# Fitting a helical minibinder to a DUF86 protein

This site on a bacterial DUF86 domain-containing protein posed a problem of mixed chemistry. Its few exposed leucine and valine side chains lay among charged residues and asparagines on a largely helical surface, so a binder had to cover hydrophobic groups while accommodating their polar neighbours.

Target sequence: MSEINTRITQIISVLEKEDVLLSDVSQRLFDAQILDENWLKNTLAKPEGIDKLESFGSKFCRMQDTFVDKLAPILLTKLGEISSSAVNNLNKLERLNIVSDANNWLDMRLLRNKLVYEYVNDTSELLEHLLLAKESSKQLHNSYSKVKNILNEILI

Starting minibinder, 64 residues: NPEFERKIKILIDIKIVRDKAKKRGDYEEYAYWDEMFHDYKEQLLEDYKNNPYPESDLEILLFL

Computed backbone of the complex, before any changes:
Amino acid sequence: MSEINTRITQIISVLEKEDVLLSDVSQRLFDAQILDENWLKNTLAKPEGIDKLESFGSKFCRMQDTFVDKLAPILLTKLGEISSSAVNNLNKLERLNIVSDANNWLDMRLLRNKLVYEYVNDTSELLEHLLLAKESSKQLHNSYSKVKNILNEILI
Amino acid sequence: NPEFERKIKILIDIKIVRDKAKKRGDYEEYAYWDEMFHDYKEQLLEDYKNNPYPESDLEILLFL
């Protein structure tokens, strides 16, 4: 197995773990049938609830970071492309039909920043961003699964 | 065109995230998003050149 293929395989191993950890914390955080302001206030009233929210945010960000900032550049190098910014890398992977929607990945990255850097004491605004992130985390899992299937065909 | 307007919104959001990073003194994060901003803006200008979009969309891109 080539050195590049070995590094890609190592990064995928990390992504598999990150995908599982994100799914696990998402299930523990979004634990009610109705996810409204009362649920969020009750969650934030407990140290365990705050920890789950922070863990979800961190794991949501970490999986995106690993894919966009680690997998994408090395994959482009394997394909004979020059890597550059995250935007250019995602667009190149989309043109190569490896990623189906580069702009969806950008939307997920931007949402991550709203959760981390735009947190305010406004519960309604936080709830809105959390519900978007809940849906986005499902899309992240599905998008990663699609890329993984494509990579299984390429790395041989 | 709704798809191009979505792309303009993404560029605006990248600019907002970049500028907020500068305001709080996170210049490493600012540089990361600034590189993305300029690359995405270049992509959108190329998309505009190759497609029949309204001139108002170009004016927005050039203003940003």

All structures and binding effects here were predictions from computed interfaces, not measurements. Every change was made in the binder, and each variant was built on, and compared with, the best design so far.

## 1. Tyrosine 40 to glutamine

Tyr40, in the binder's second helix, rested against the target's Val87 and Leu106 and hydrogen-bonded to Asn103. Glutamine was predicted to improve binding and was carried forward. It retained the Val87 contact, while binder Glu3 and Arg6 took up Asn103 and binder Gln43 lost its bond to target Asn91. Removing the ring may have let the first helix settle closer.

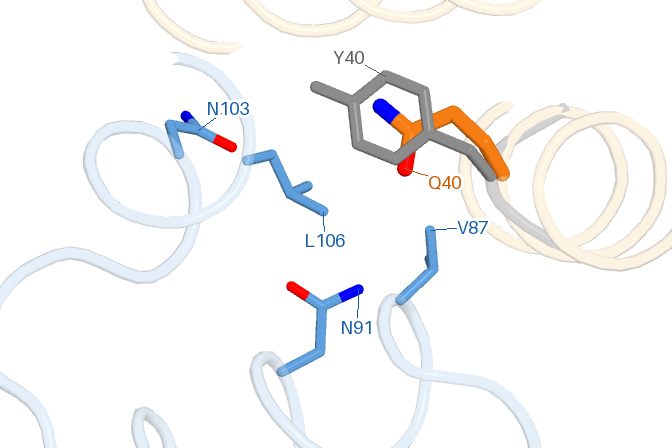
Tyrosine 40 to glutamine, with the old side chain gray, the new one orange, and target Val87, Asn91, Asn103 and Leu106 blue. Throughout, dashed lines are the polar contacts of just the one model drawn; the text goes by what most predictions agree on, which may be fewer bonds.

## 2. Valine 17 to threonine

Val17, in the first helix, touched target Asn113. Threonine was predicted to be severely damaging, and no reliable pose emerged. A hydroxyl in place of a methyl group may have been poorly accommodated among these particular neighbours.

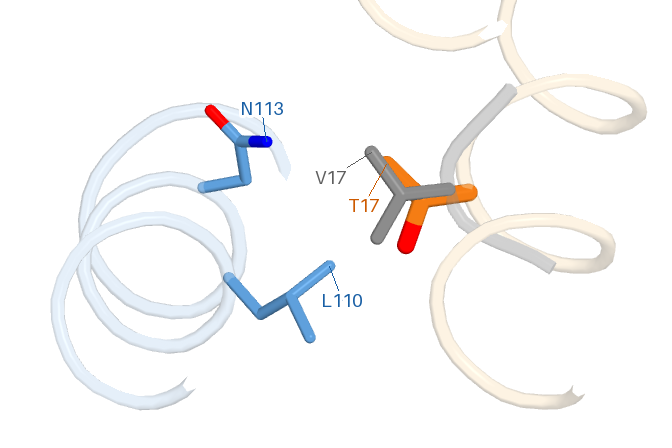
Valine 17 to threonine, beside target Leu110 and Asn113.

## 3. Isoleucine 14 to lysine

A turn earlier, Ile14 lay against target Leu110. Lysine was predicted to impair binding greatly, leaving the binder's placement uncertain. Burying a charge against leucine was probably too costly.

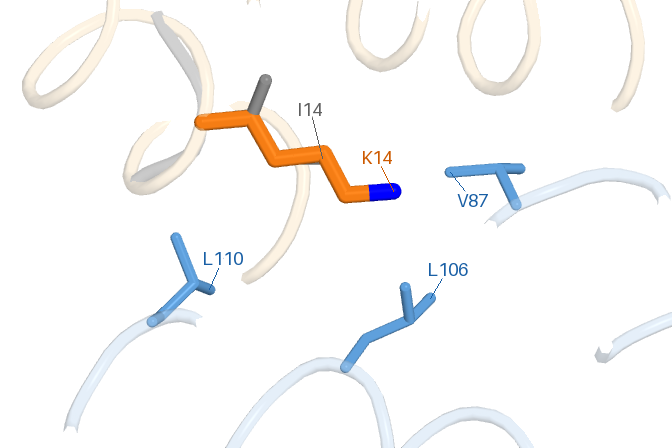
Isoleucine 14 to lysine, laid onto the earlier pose near target Val87, Leu106 and Leu110.

## 4. Arginine 24 to isoleucine

Arg24, late in the first helix, leaned on target Tyr117. The prediction for isoleucine was strongly damaging, with no convincing complex. A short, branched side chain may have been unable to reach the ring as arginine did.

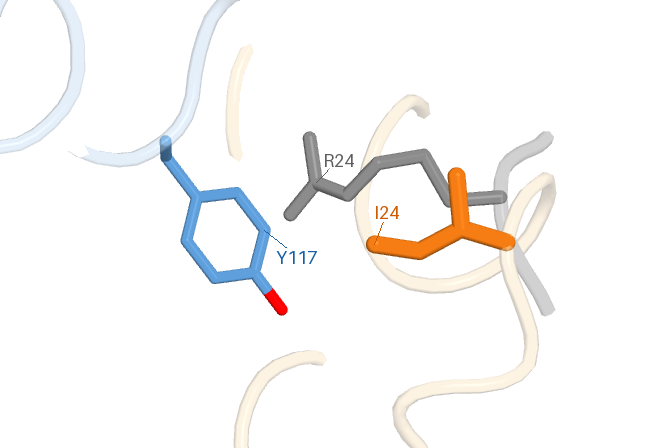
Arginine 24 to isoleucine, with target Tyr117.

## 5. Isoleucine 14 to methionine, glutamate 42 to alanine

Ile14 touched target Leu110, whereas Glu42, in the second helix, had no consistent target partner. The pair was predicted to be advantageous, and both were kept. Met14 met target Val87 and Leu106 instead, Ala42 remained uninvolved, and binder Tyr32 lost its hydrogen bond to target Asp69. Flexible methionine plausibly fitted the hydrophobic patch better, though neither change was tested alone.

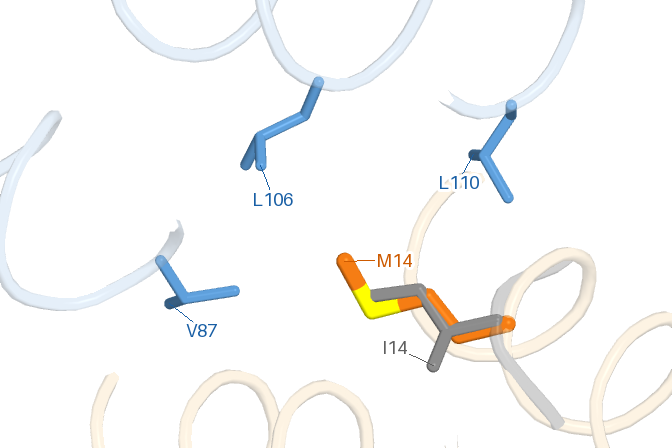
Isoleucine 14 to methionine, among target Val87, Leu106 and Leu110.

## 6. Arginine 6 to glutamate, tryptophan 33 to tyrosine

Arg6, early in the first helix, formed salt bridges with target Asp101 and Asp107 and touched Asn103. Trp33, in the second, covered target Arg109, Leu110 and Asn113. Together the changes were predicted to impair binding severely, and no dependable pose was found. Placing an acid opposite two aspartates seemed the likelier cause, but tyrosine could have contributed.

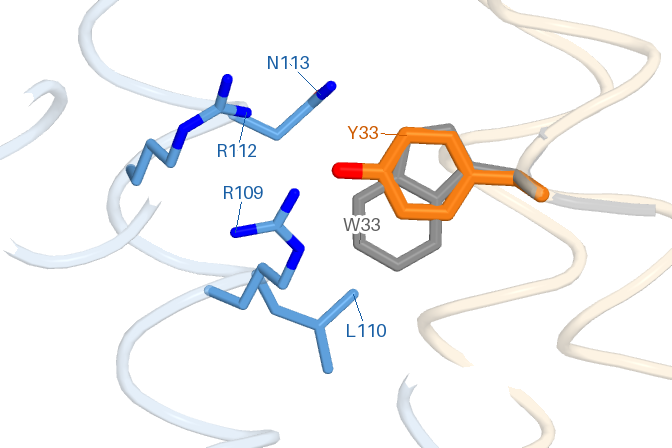
Tryptophan 33 to tyrosine, overlaid on the earlier pose with target Arg109, Leu110, Arg112 and Asn113.

## 7. Lysine 7 to leucine, lysine 20 to tyrosine

Both lysines belonged to the first helix, Lys7 touching target Asn103 and Lys20 pairing with target Glu118. Replacing them was predicted to be highly damaging, and the binder could not be placed reliably. Losing the salt bridge offered one possible explanation.

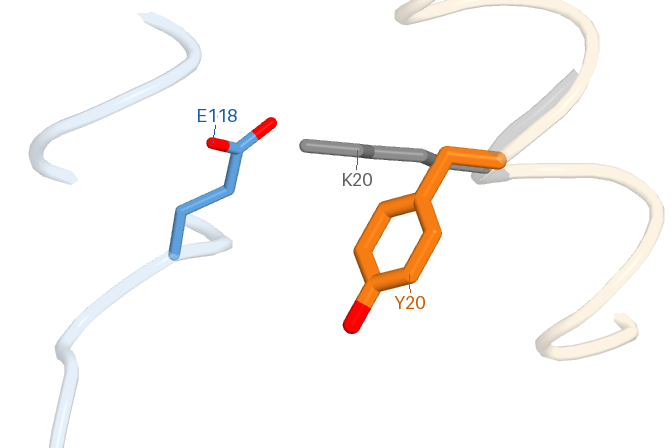
Lysine 20 to tyrosine, set onto the earlier pose beside target Glu118.

## 8. Methionine 14 to tryptophan, lysine 20 to glutamine

Met14 sat against target Val87 and Leu106, and Lys20 bridged to target Glu118. Predicted binding was badly impaired, with no settled arrangement. The indole may have crowded the patch, neutral glutamine may have weakened the attraction to Glu118, or both.

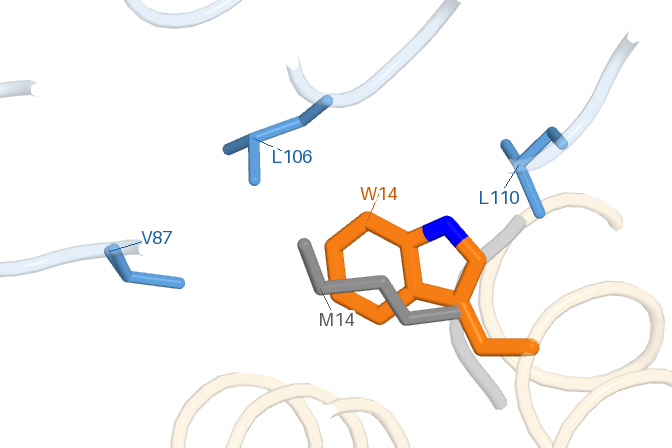
Methionine 14 to tryptophan, facing target Val87, Leu106 and Leu110.

## 9. Tryptophan 33 to phenylalanine, methionine 36 to isoleucine

On the second helix, Trp33 contacted target Arg109, Leu110 and Asn113, and Met36 contacted target Ala86 and Val87. This variant was predicted to be very damaging. Both new side chains reached target Leu106, giving up Asn113 and Ala86 respectively. Despite gains elsewhere, binder Glu3 and Arg6 let go of target Asn103, and Arg6 also lost target Asp101, suggesting that repacking had loosened the start of the first helix.

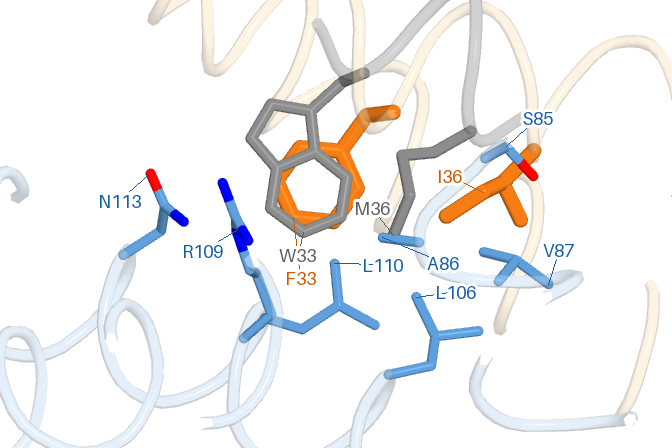
Tryptophan 33 to phenylalanine and methionine 36 to isoleucine, with target Ala86, Val87, Leu106, Arg109, Leu110 and Asn113.

## 10. Valine 17 to alanine, methionine 36 to serine

Val17 met target Asn113, while Met36 covered target Ala86 and Val87. Shortening both was predicted to impair binding sharply and gave no trustworthy pose. Too little packing surface probably remained, although the two effects could not be separated.

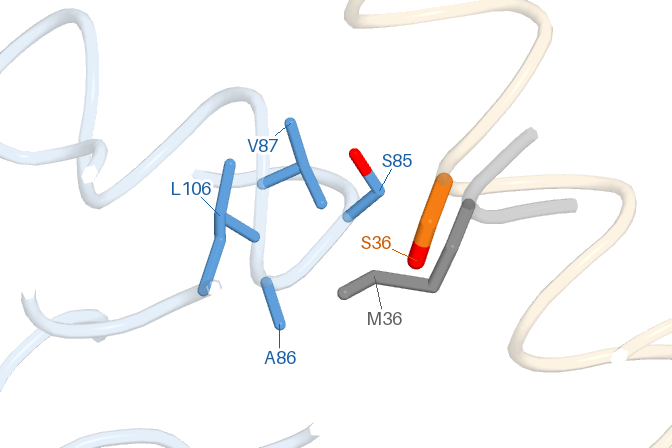
Methionine 36 to serine, near target Ser85, Ala86, Val87 and Leu106.

## 11. Valine 17 to threonine, tryptophan 33 to methionine

Val17 and Trp33 both touched target Asn113, with Trp33 also spanning Arg109 and Leu110. The combination was predicted to improve binding and became the best design so far. Thr17 contacted target Leu110 and Asn113, and Met33 only Leu110. Binder Met14 traded target Val87 for Leu110, while binder Asp13 and Arg6 gained bonds to target Lys114 and Asn104 respectively.

Since threonine alone had been damaging in prediction, the benefit depended on Met33. Removing the bulky indole perhaps made room for threonine to settle against the target.

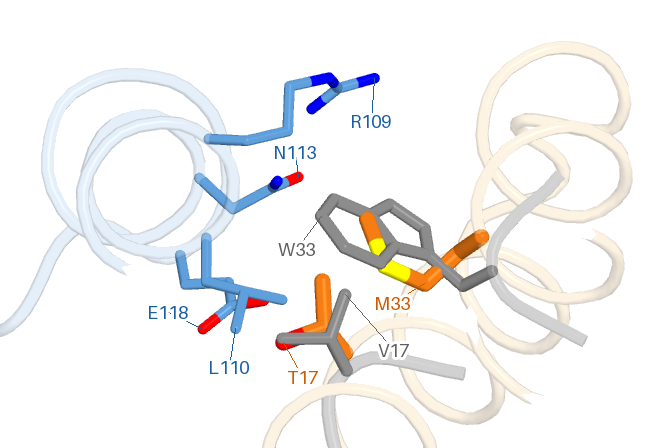
Tryptophan 33 to methionine and valine 17 to threonine, with target Arg109, Leu110, Asn113 and Glu118.

## 12. Arginine 24 to alanine, glutamate 29 to isoleucine

Arg24 and the second helix's Glu29 both hydrogen-bonded to target Asn113; the former also touched target Tyr117, and the latter paired with target Arg109. The changes were predicted to be heavily damaging, leaving the pose unresolved. They presumably dismantled this polar network.

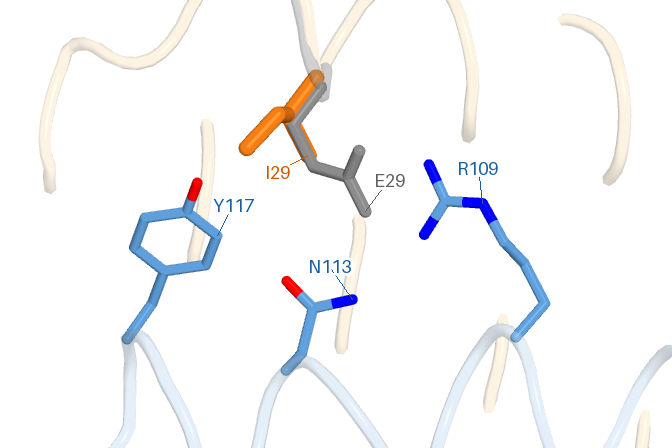
Glutamate 29 to isoleucine, superimposed on the earlier pose with target Arg109, Asn113 and Tyr117.

## 13. Tyrosine 32 to arginine, glutamate 35 to valine

In the second helix, Tyr32 hydrogen-bonded to target Asp69 and lay against Arg109, while Glu35 touched target Ser85. A large impairment of binding was predicted, without a credible complex. Arginine might have suited Asp69 yet been repelled by Arg109, and valine, a poor helix former, could have added to the cost.

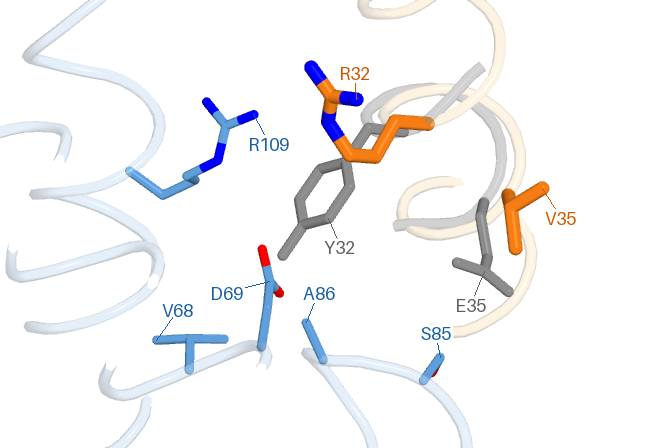
Tyrosine 32 to arginine and glutamate 35 to valine, laid onto the earlier pose near target Asp69, Ser85 and Arg109.

## 14. Arginine 6 to histidine, aspartate 26 to tyrosine

Arg6 engaged target Asp101, Asn103, Asn104 and Asp107, whereas Asp26, in the loop, only grazed target Tyr117. The variant was predicted to be strongly damaging. Tyr26 did settle against Tyr117, but His6 held no lasting contact, and binder Met14 lost target Leu106. The aromatic contact apparently could not repay the loss of arginine's reach and charge.

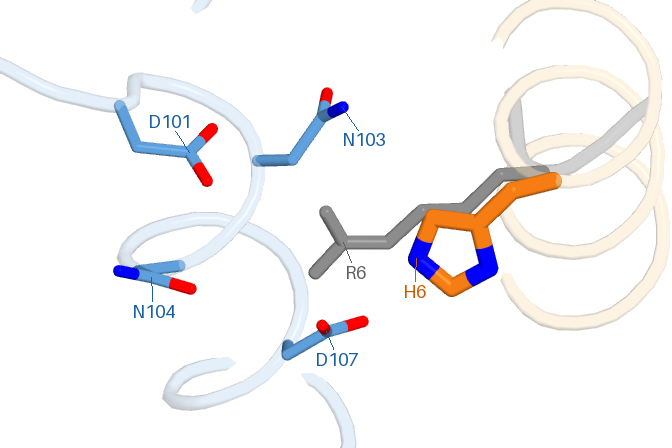
Arginine 6 to histidine, opposite target Asp101, Asn103, Asn104 and Asp107.

## 15. Aspartate 13 to serine

Asp13, midway along the first helix, touched target Leu110 and formed a salt bridge with Lys114. Serine alone was predicted to impair binding greatly, and no clear pose remained. Shorter and uncharged, it probably could not hold the lysine.

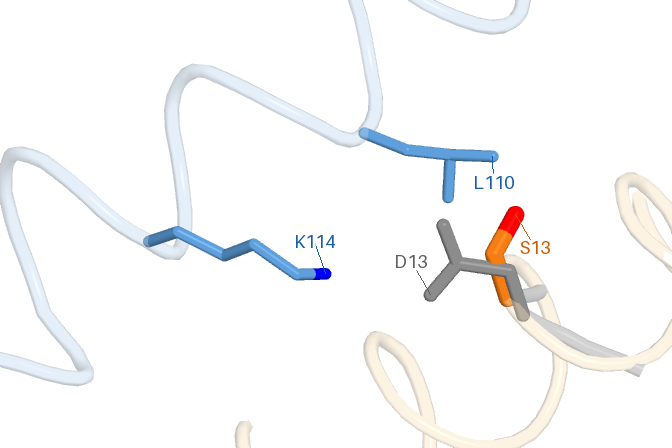
Aspartate 13 to serine, overlaid on the earlier pose with target Leu110 and Lys114.

## 16. Aspartate 13 to asparagine, aspartate 39 to alanine

Asp13 paired with target Lys114, and Asp39, in the second helix, hydrogen-bonded to target Ser85 and touched Val87. Removing both acids was predicted to be severely damaging, with the placement in doubt. Asparagine preserves size but not charge, so the result fitted a need for the salt bridge, though losing Asp39 may also have mattered.

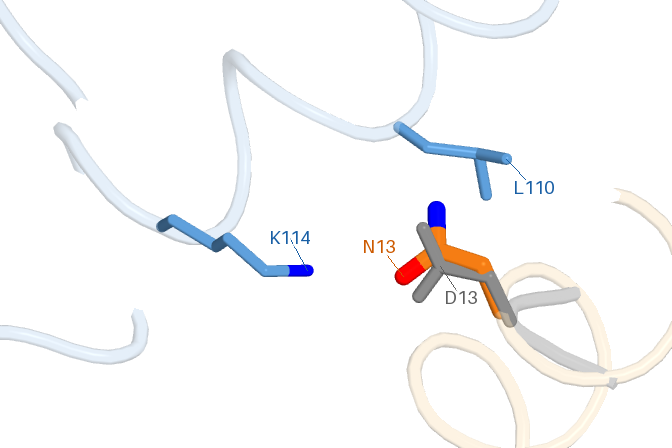
Aspartate 13 to asparagine, set onto the earlier pose beside target Leu110 and Lys114.

## 17. Isoleucine 10 to glutamate, glutamine 40 to lysine

Ile10, in the first helix, nestled among target Asn103, Leu106 and Asp107; Gln40 merely brushed target Val87 and Leu106. Predicted binding was greatly impaired, and no reliable complex formed. Glutamate may have repelled Asp107, while lysine would have brought charge near the hydrophobic patch.

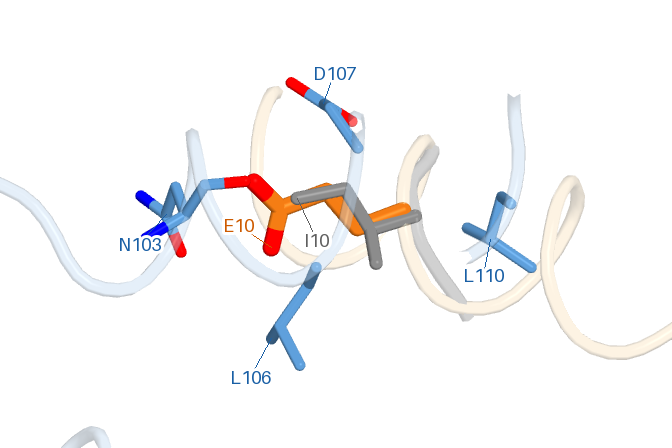
Isoleucine 10 to glutamate, superimposed on the earlier pose with target Asn103, Leu106, Asp107 and Leu110.

## 18. Isoleucine 10 to threonine

Here Ile10 was changed alone, at its contact with target Asn103, Leu106 and Asp107. Threonine was predicted to be tolerated, with binding essentially unchanged, and was not carried forward. It hydrogen-bonded to Asn103 and Asp107, but binder Glu3 lost its bond to Asn103, and binder Arg6 its bonds to target Asn104 and Asp107. Gains and losses seemed to cancel.

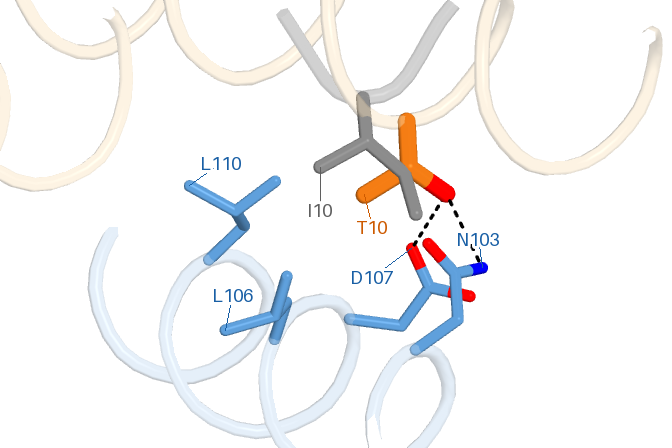
Isoleucine 10 to threonine, among target Asn103, Leu106, Asp107 and Leu110.

## What the predictions favoured

The overall best was variant 11, predicted to bind far better than the starting design, with a confidently modelled interface. It carried the new residues Met14, Thr17, Met33, Gln40 and Ala42.

Final sequence: NPEFERKIKILIDMKITRDKAKKRGDYEEYAYMDEMFHDQKAQLLEDYKNNPYPESDLEILLFL

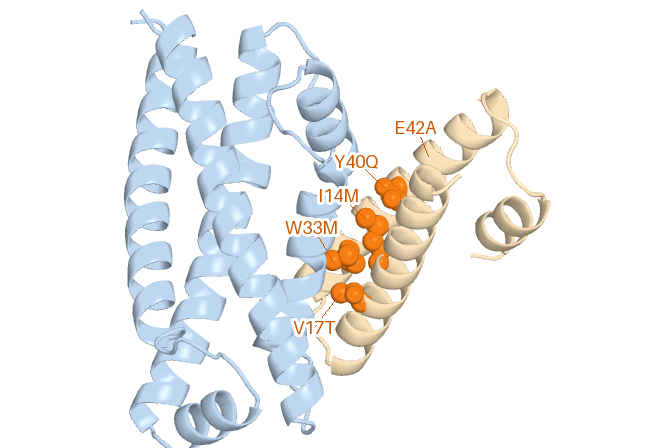
The final complex, with the target pale blue, the binder pale orange, and side chains differing from the start as orange spheres.

At the centre, the predictions favoured flexible hydrophobic side chains, with methionines at binder positions 14, 33 and 36 covering target Val87, Leu106 and Leu110. Position 10 accepted isoleucine or threonine, both branched and uncharged, and position 40 preferred glutamine to tyrosine. Threonine suited position 17 alongside Met33, but not Trp33.

Around that centre they favoured complementary charges: binder Arg6 with target Asp101 and Asp107, binder Asp13 with target Lys114, binder Lys20 with target Glu118, and binder Glu29 with target Arg109. Binder Arg24 reached target Tyr117, while binder Tyr32 and Asp39 hydrogen-bonded to target Asp69 and Ser85. Among these, only Asp13 and Arg24 were supported by single changes; evidence for the rest came from pairs.

The predictions argued against shortening or neutralising these outer residues, introducing charge beside the hydrophobic patch, and judging a central side chain apart from its neighbours.